# A nanobody against a copper A binding domain

The target was a cytochrome oxidase subunit II copper A binding domain-containing protein from Acidobacteriota.

Target sequence: MLQRLAATCWAGLAVQPAPEPAGRRSFTITARKYAFEPEVIDVRRNDVVRLTITSADIAHSFTVDAYRIQKRIPPGGSVTFEFRADEVGRFPFYCSMRADEGCQEMQGELIVR

Starting nanobody, numbered sequentially along the chain: EVQLVESGGGLVQPGRSLTLSCAASGFTISSYYMGWYRQAPGKQRELVAAIDGGSTYYADSVKGRFTISRDNAKNSIYLQMNSLRPEDTALYYCAAISGEIDDGYPYWGQGTQVTVSS

The predicted pose of the binder on its target:
């Protein structure tokens, strides 16, 4: 039987999408008054994540306390950096500039599975 | 001690120009995101113009009329305000909005009044 040549009784019991190949993921986040888009970044444990944060207007900041990330994005500019998603969980990211109350309301979530 | 001291405000007729100056002491402005805010009576304070390295920002209401500049040697920023309108009447504040550490406190000047009477 051709199905038996591989001797696989695979995960047909649950329809789970195959995980993307591990290693590297890239995202672009646009910051504008007063939101991040997208607001959710979902990655796998131990991915090397490349983020580009772009400002559409004023300067913004991008802060993820759990990963000790703090970046200022200049007005109309961008910043690109990498980190390894080595801690599983759900971690807020936010704008932390104190001069701008709207910035401090900007939030999103980094999900590491 | 950190200080920001604004100067150059005044009463002017519509269509005229003013240059605001802000001298900083107690820190070096070259690594700061610096800006000019304004607040009219009964309104929220708004960012008018800002400069961070080579990048600038202008509010839509002032684009083409206002120019921010920085002189690191004088530890100062400036706001050239051309074609002034009554709607530009406000108290104008210099600010050191953010340094290298995003969670630092912003520094504010006491403000300089600009009044454009029609």
């Amino acid at each position: 039987m051709l199905q038996r040549l591989a001797a696989t009784c695979w995960a047909g019991l649950a329809v789970q999408p195959a995980p993307e190949p591990a290693g590297r993921r890239s995202f672009t986040i646009t910051a504008r008054k007063y939101a991040f888009e997208p607001e959710v970044i979902d990655v796998r444990r131990n991915d090397v994540v490349r983020l580009t944060i772009t400002s559409a207007d004023i300067a913004h900041s991008f802060t993820v306390d759990a990963y000790r990330i703090q970046k200022r994005i200049p007005p109309g500019g961008s910043v690109t950096f990498e980190f390894r998603a080595d801690e599983v969980g759900r971690f807020p990211f936010y704008c932390s500039m104190r001069a701008d109350e709207g910035c401090q309301e900007m939030q999103g979530e980094l999900i590491v599975r | 001690e950190v200080q920001l001291v604004e100067s150059g405000g005044g009463l002017v007729q519509p269509g005229r120009s003013l240059t605001l100056s802000c001298a900083a002491s107690g820190f070096t402005i070259s690594s700061y995101y610096m800006g000019w805010y304004r607040q009219a009576p009964g309104k929220q304070r708004e960012l008018v113009a800002a400069i961070d390295g080579g990048s600038t920002y202008y509010a839509d209401s002032v684009k083409g009329r206002f120019t921010i500049s920085r002189d690191n040697a004088k530890n100062s920023i400036y706001l050239q305000m051309n074609s002034l309108r009554p709607e530009d009447t406000a108290l104008y504040y210099c600010a050191a909005i953010s340094g290298e550490i995003d969670d630092g406190y912003p520094y504010w000047g006491q403000g300089t009044q600009v009044t454009v009477s029609s």

All structures and binding outcomes here were predicted computationally, not measured.

## Asparagine in place of Tyr33

Computed binding fell steeply with asparagine in place of the binder's Tyr33, in CDR1. The tyrosine had lain against target Ala59, Arg72, Pro75 and Met97 and hydrogen-bonded to the Ala59 backbone. The variant had no reliable pose, perhaps because a small amide could not cover that surface.

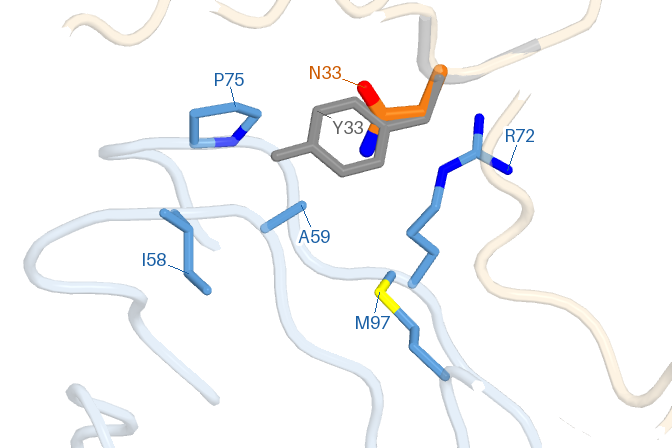
Asn33 (orange) replacing Tyr33 (gray), overlaid on the earlier pose, with target Ala59, Arg72, Pro75 and Met97 (blue). These views use one predicted model apiece and draw its polar contacts as dashes; the discussion ignores those that don't recur across predictions.

## Glutamate in place of Ile97

Glutamate in place of Ile97, in CDR3, was predicted to be highly advantageous, and this variant became the incumbent. Isoleucine had only grazed target Ala99. Glutamate rested against target Met97 and Arg98 and hydrogen-bonded to the backbone of Arg98 and Ala99, whose amide groups probably suited a carboxylate.

The pose shifted too: binder Tyr37 met target Ala99, binder Ile101 met target Gln70, and the backbone hydrogen bond from binder Gly99 moved from target Arg72 to Ser96.

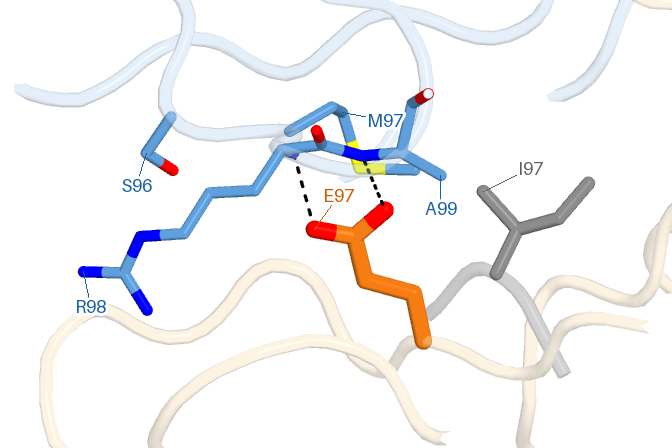
Glu97 replacing Ile97, beside target Ser96 through Ala99.

## Phenylalanine in place of Pro106

Phenylalanine in place of CDR3's Pro106 was predicted to be very damaging. Proline had fitted against target Arg98 and Ala99. The variant could not be placed with confidence, suggesting that an aromatic group was a poor substitute for the compact, rigid ring.

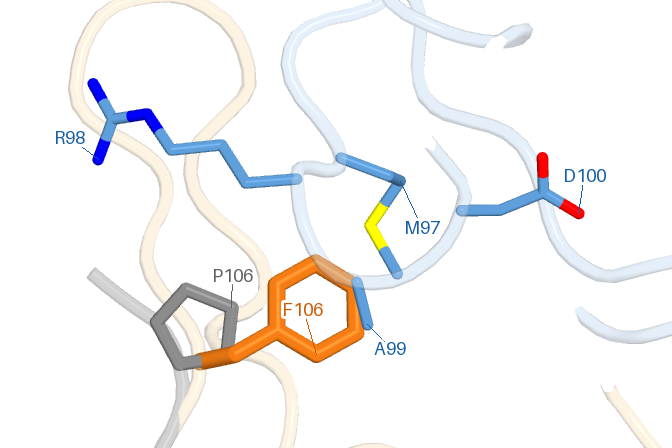
Phe106 replacing Pro106, overlaid on the earlier pose, near target Arg98 and Ala99.

## Glutamate in place of Gly99

With glutamate in place of Gly99 in CDR3, computed binding went down. The backbone hydrogen bond to target Ser96 gave way to a glancing contact with Arg72, and binder Tyr37 and Trp108 left target Ala99. Approaching an opposite charge apparently did not repay those losses.

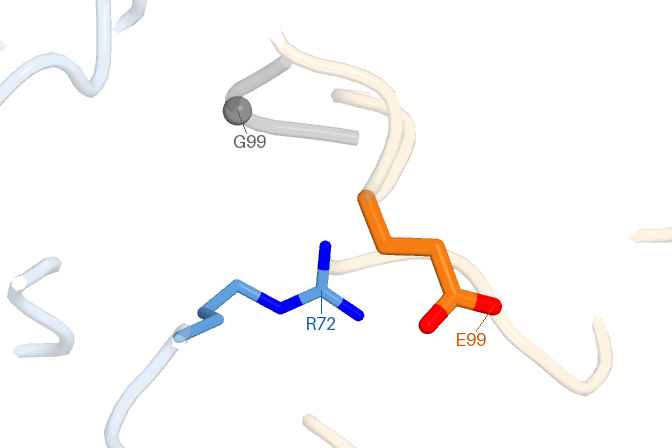
Glu99 replacing Gly99 near target Arg72, with the earlier binder overlaid on the new pose.

## Glutamine in place of Asp52

Glutamine in place of Asp52, in CDR2, sent computed binding sharply down. Aspartate had formed a salt bridge with target Arg72 and touched Pro74. A neutral amide could not keep that ion pair, and no dependable pose emerged.

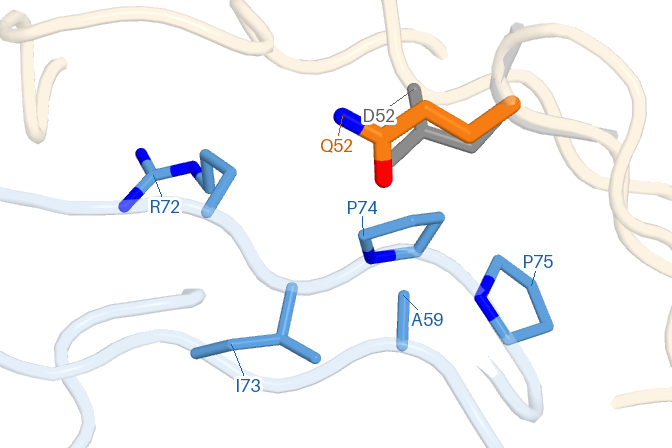
Gln52 replacing Asp52, near target Arg72 and Pro74.

## Glutamate in place of Asp52

Glutamate in place of the binder's Asp52 was predicted to be very harmful. The salt bridge to target Arg72 survived, but the Pro74 contact vanished, as did contacts made by binder Ser31, Tyr37 and Gly99. Both replacements at this position were one carbon longer than aspartate, so reach seemed to matter even with the charge retained.

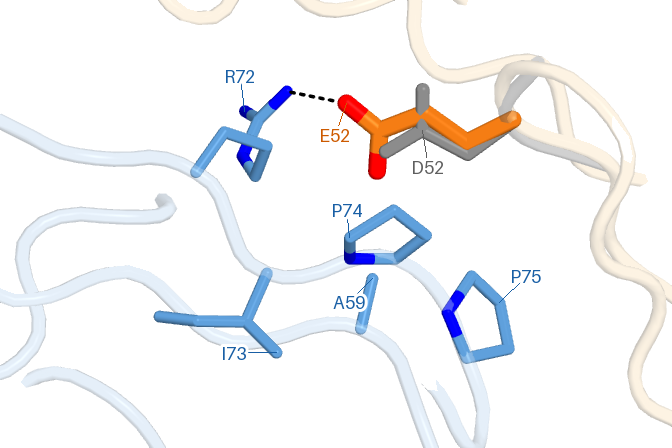
Glu52 replacing Asp52, near target Arg72 and Pro74.

## Arginine in place of Ser55

Computed binding dropped heavily with arginine in place of CDR2's Ser55. Serine had sat against target Pro75, whereas the variant lacked a trustworthy pose. A long, charged side chain may have been hard to accommodate beside that loop.

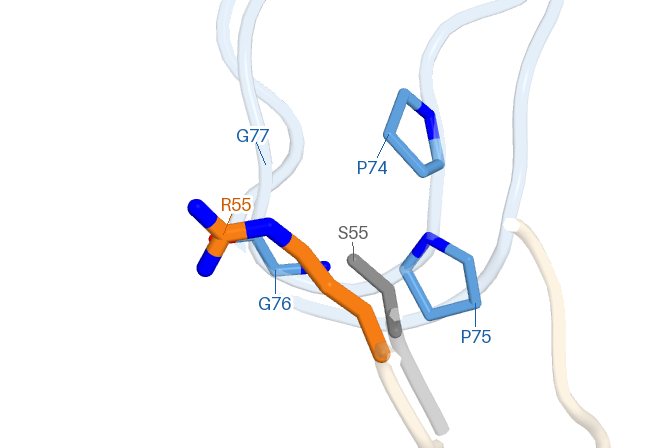
Arg55 replacing Ser55, beside target Pro74 through Gly77.

## Aspartate in place of Gly104

Aspartate in place of Gly104, in CDR3, was predicted to be severely damaging. Glycine had made a backbone hydrogen bond to target Arg98. Despite offering that arginine an opposite charge, the variant had no reliable placement, possibly because the loop needed glycine's conformational freedom.

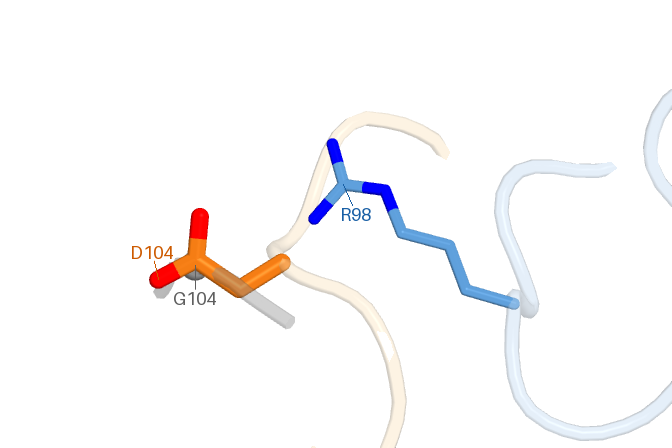
Asp104 replacing Gly104, overlaid on the earlier pose, near target Arg98.

## Aspartate in place of Ser98

Computed binding went up with aspartate in place of CDR3's Ser98, and the mutation was carried forward. Both residues made a backbone hydrogen bond to target Arg72. Binder Glu100 gained contact with target Lys71 and a hydrogen bond to the Arg72 backbone, and binder Asp52 reached target Pro75. Binder Gly99 lost its bond to target Ser96, and binder Ile101 its packing against target Gln70. The benefit may have come from this rearrangement, or from added negative charge near a basic strand.

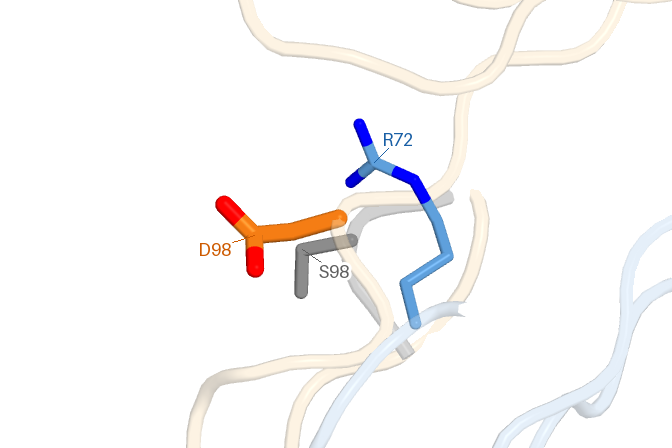
Asp98 replacing Ser98, near target Arg72.

## Methionine in place of Tyr57

Methionine in place of Tyr57, in CDR2, lowered computed binding greatly. The ring had covered target Asp57, Ile58 and Pro75, and without it the pose was uncertain. A flexible chain probably could not reproduce that broad, flat contact.

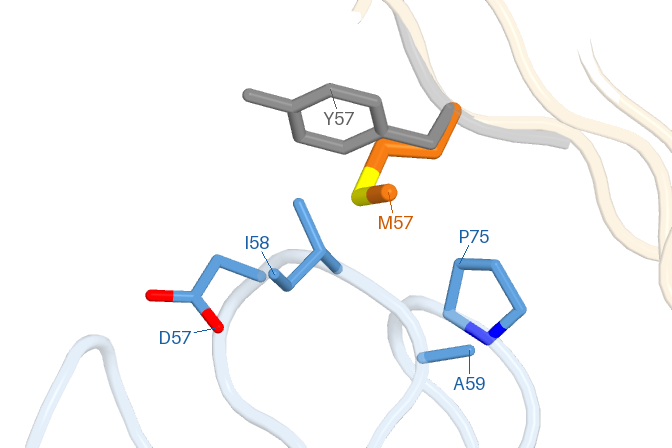
Met57 replacing Tyr57, overlaid on the earlier pose, near target Asp57, Ile58 and Pro75.

## Alanine in place of Pro106

Alanine in place of the binder's Pro106 was predicted to be highly harmful. It still touched target Arg98 and Ala99, but binder Tyr33 lost target Pro75, binder Glu100 lost target Lys71, and binder Tyr37 exchanged packing against target Ala99 for a hydrogen bond. These scattered changes suggested that proline helped shape CDR3.

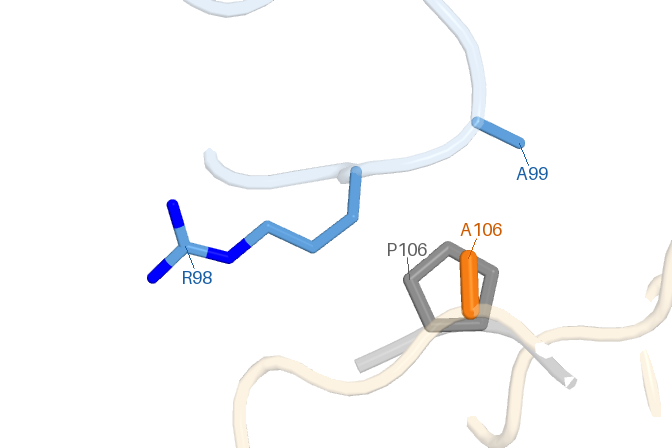
Ala106 replacing Pro106, beside target Arg98 and Ala99.

## Tryptophan in place of Gly104

Computed binding plunged with tryptophan in place of the binder's Gly104. Where glycine had hydrogen-bonded to target Arg98, no dependable interface was modelled. Two very different side chains had now fared alike, pointing to a constraint of space or backbone shape.

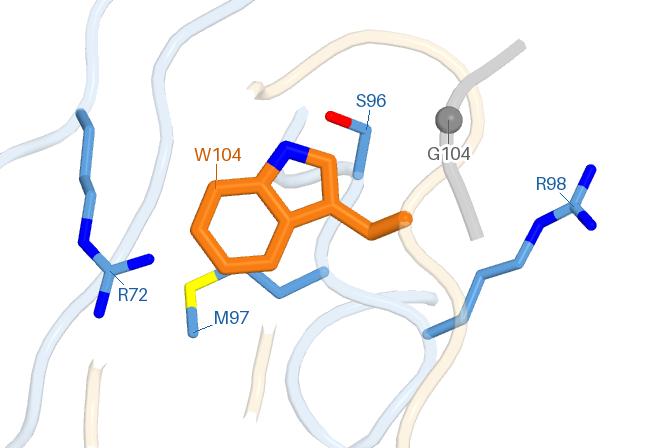
Trp104 replacing Gly104, near target Arg72, Met97 and Arg98.

## Glutamate in place of Ser31

Glutamate in place of CDR1's Ser31 was predicted to be tolerated, with essentially no change, so the incumbent stayed. The backbone hydrogen bond to target Arg72 persisted, although binder Tyr33 lost target Pro75. A contact made through the main chain plausibly left the side chain free to vary.

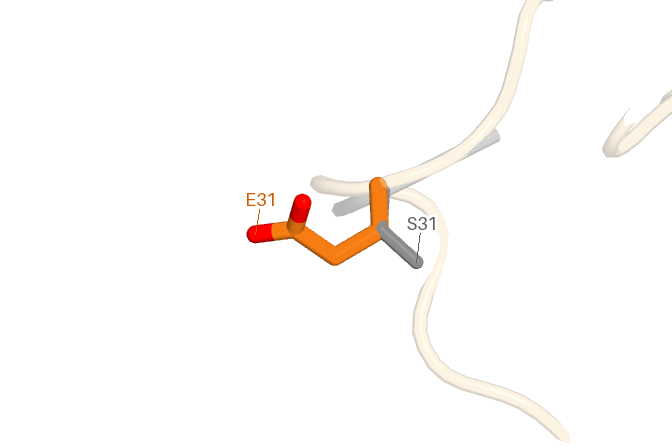
Glu31 replacing Ser31, with no target residue close enough to draw.

## Serine in place of Gly99

Serine in place of the binder's Gly99 brought a large fall in computed binding. In the incumbent, this glycine now made a backbone hydrogen bond to target Gln70. The variant could not be positioned reliably, suggesting that even a small side chain disturbed the loop.

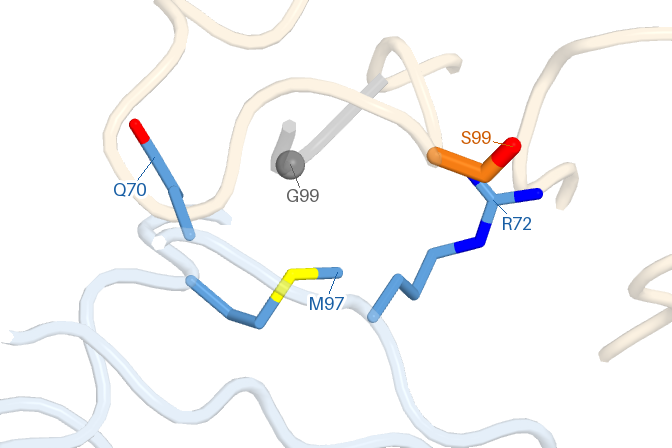
Ser99 replacing Gly99, overlaid on the earlier pose, near target Gln70, Arg72 and Met97.

## Phenylalanine in place of Tyr33

Phenylalanine in place of the binder's Tyr33 was predicted to be very damaging. Tyrosine had contacted target Ala59, Arg72, Pro75 and Met97, and removing its hydroxyl left no convincing pose. The incumbent no longer showed the original hydrogen bond to Ala59, so its contacts did not explain this sensitivity.

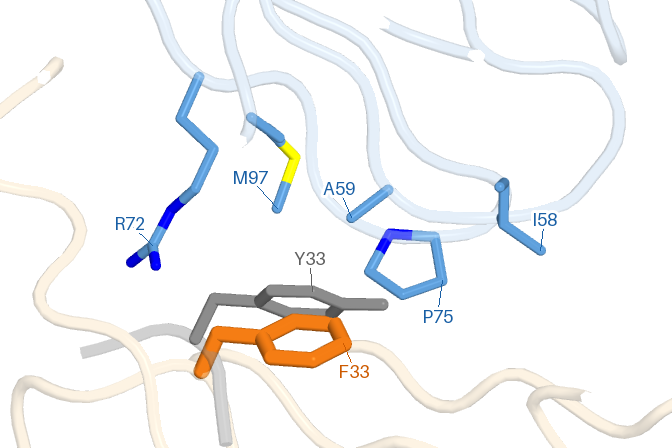
Phe33 replacing Tyr33, among target Ala59, Arg72, Pro75 and Met97.

## Leucine in place of Gly99

With leucine in place of the binder's Gly99, computed binding went far down. Leucine kept the bond to target Gln70 and added contacts with Arg72 and Met97. However, binder Tyr33 lost target Arg72 and Pro75, binder Asp98 lost its bond to Arg72, and binder Asp102 approached the like-charged target Asp65. Local gains apparently came at the expense of the wider fit.

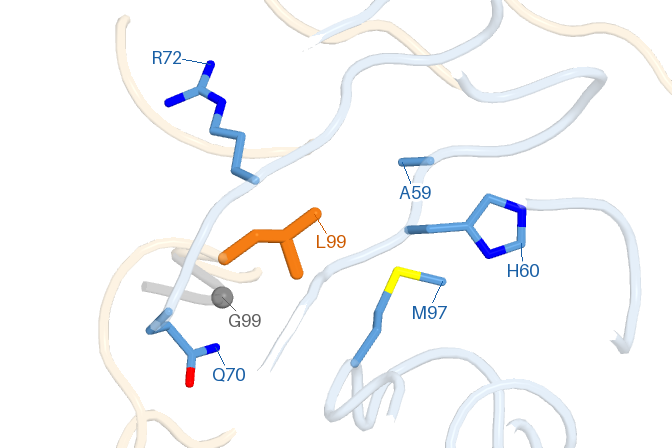
Leu99 replacing Gly99, near target Gln70, Arg72 and Met97.

## Methionine in place of Pro106

Methionine in place of the binder's Pro106 was predicted to be strongly harmful. Contact with target Arg98 and Ala99 remained, but binder Tyr33, Gly99 and Glu100 lost contacts with target Pro75, Gln70 and Lys71, respectively. Small, flexible and aromatic replacements had all fared poorly, implicating proline's restraint of the backbone.

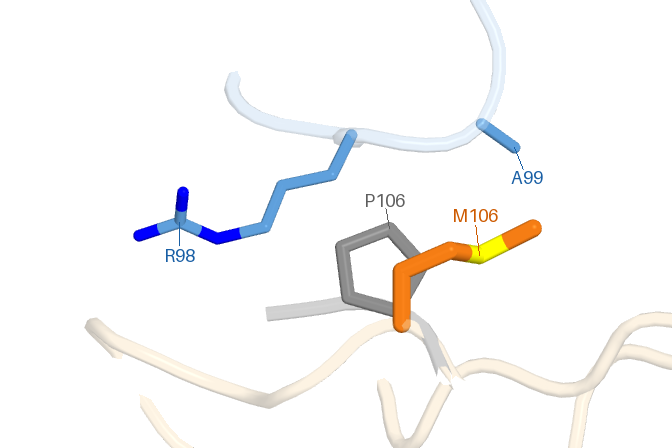
Met106 replacing Pro106, beside target Arg98 and Ala99.

## Aspartate in place of Glu100

Computed binding declined with aspartate in place of CDR3's Glu100. The shorter acid kept its hydrogen bond to the target's Arg72 backbone but no longer reached Lys71. Binder Asp98 traded its backbone bond to Arg72 for a salt bridge, while binder Tyr33 and Tyr37 lost some packing. Glutamate's extra length seemed useful here.

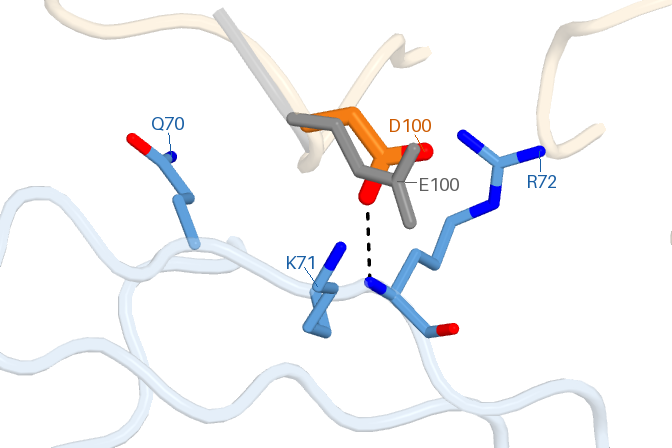
Asp100 replacing Glu100, beside target Gln70, Lys71 and Arg72.

## Serine in place of Tyr105

Serine in place of Tyr105, in CDR3, was predicted to be helpful, and the variant became the incumbent. Tyrosine had leaned on target Arg98, whereas serine made a backbone hydrogen bond to it. Binder Gly104 lost its own bond to Arg98, binder Ile101 one to target Gln70, and binder Tyr33 its contact with target Pro75. The smaller residue may have let the loop settle, but the contacts alone did not explain the gain.

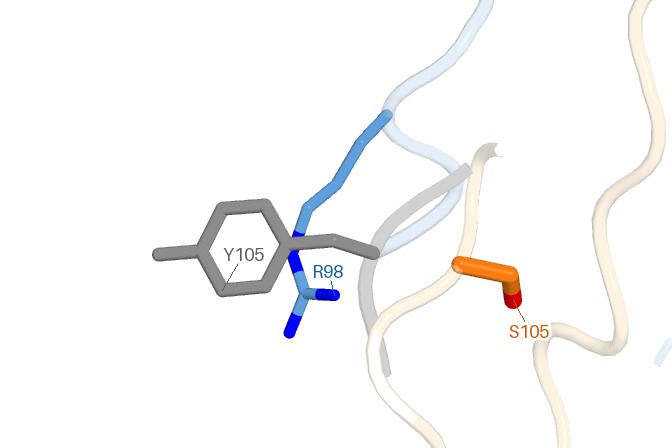
Ser105 replacing Tyr105, near target Arg98.

## The final design and what the predictions favored

The best design combined glutamate in place of Ile97, aspartate in place of Ser98 and serine in place of Tyr105. Its computed binding was far above the starting design's, and its interface was modelled with confidence.

Final sequence: EVQLVESGGGLVQPGRSLTLSCAASGFTISSYYMGWYRQAPGKQRELVAAIDGGSTYYADSVKGRFTISRDNAKNSIYLQMNSLRPEDTALYYCAAEDGEIDDGSPYWGQGTQVTVSS

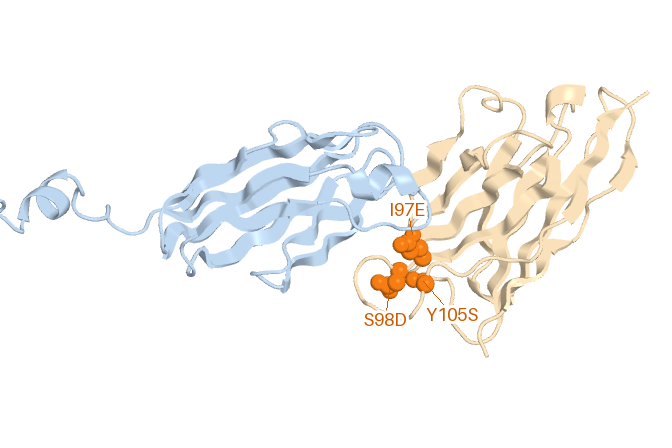
The final complex, with the target pale blue, the binder pale orange and the mutated side chains as orange spheres.

The predictions favored precisely placed acids around the target's Lys71–Arg72 strand and Met97–Ala99 loop. On the binder, these were a short Asp52 for the salt bridge, longer Glu97 and Glu100 for hydrogen bonds to the target backbone, and Asp98 near target Arg72. They also favored binder tyrosines at 33 and 57, covering the patch around target Ile58, Ala59 and Pro75. Framework Tyr37, Leu47 and Trp108 added packing, though none was varied.

Elsewhere in the binder, the preferred residues were compact: glycine at 99 and 104, proline at 106, and serine at 55 and 105. Position 31 accepted serine or glutamate. The predictions argued against replacing those glycines or the proline, removing the Tyr33 hydroxyl or the Tyr57 ring, putting arginine at 55, or treating aspartate and glutamate as interchangeable.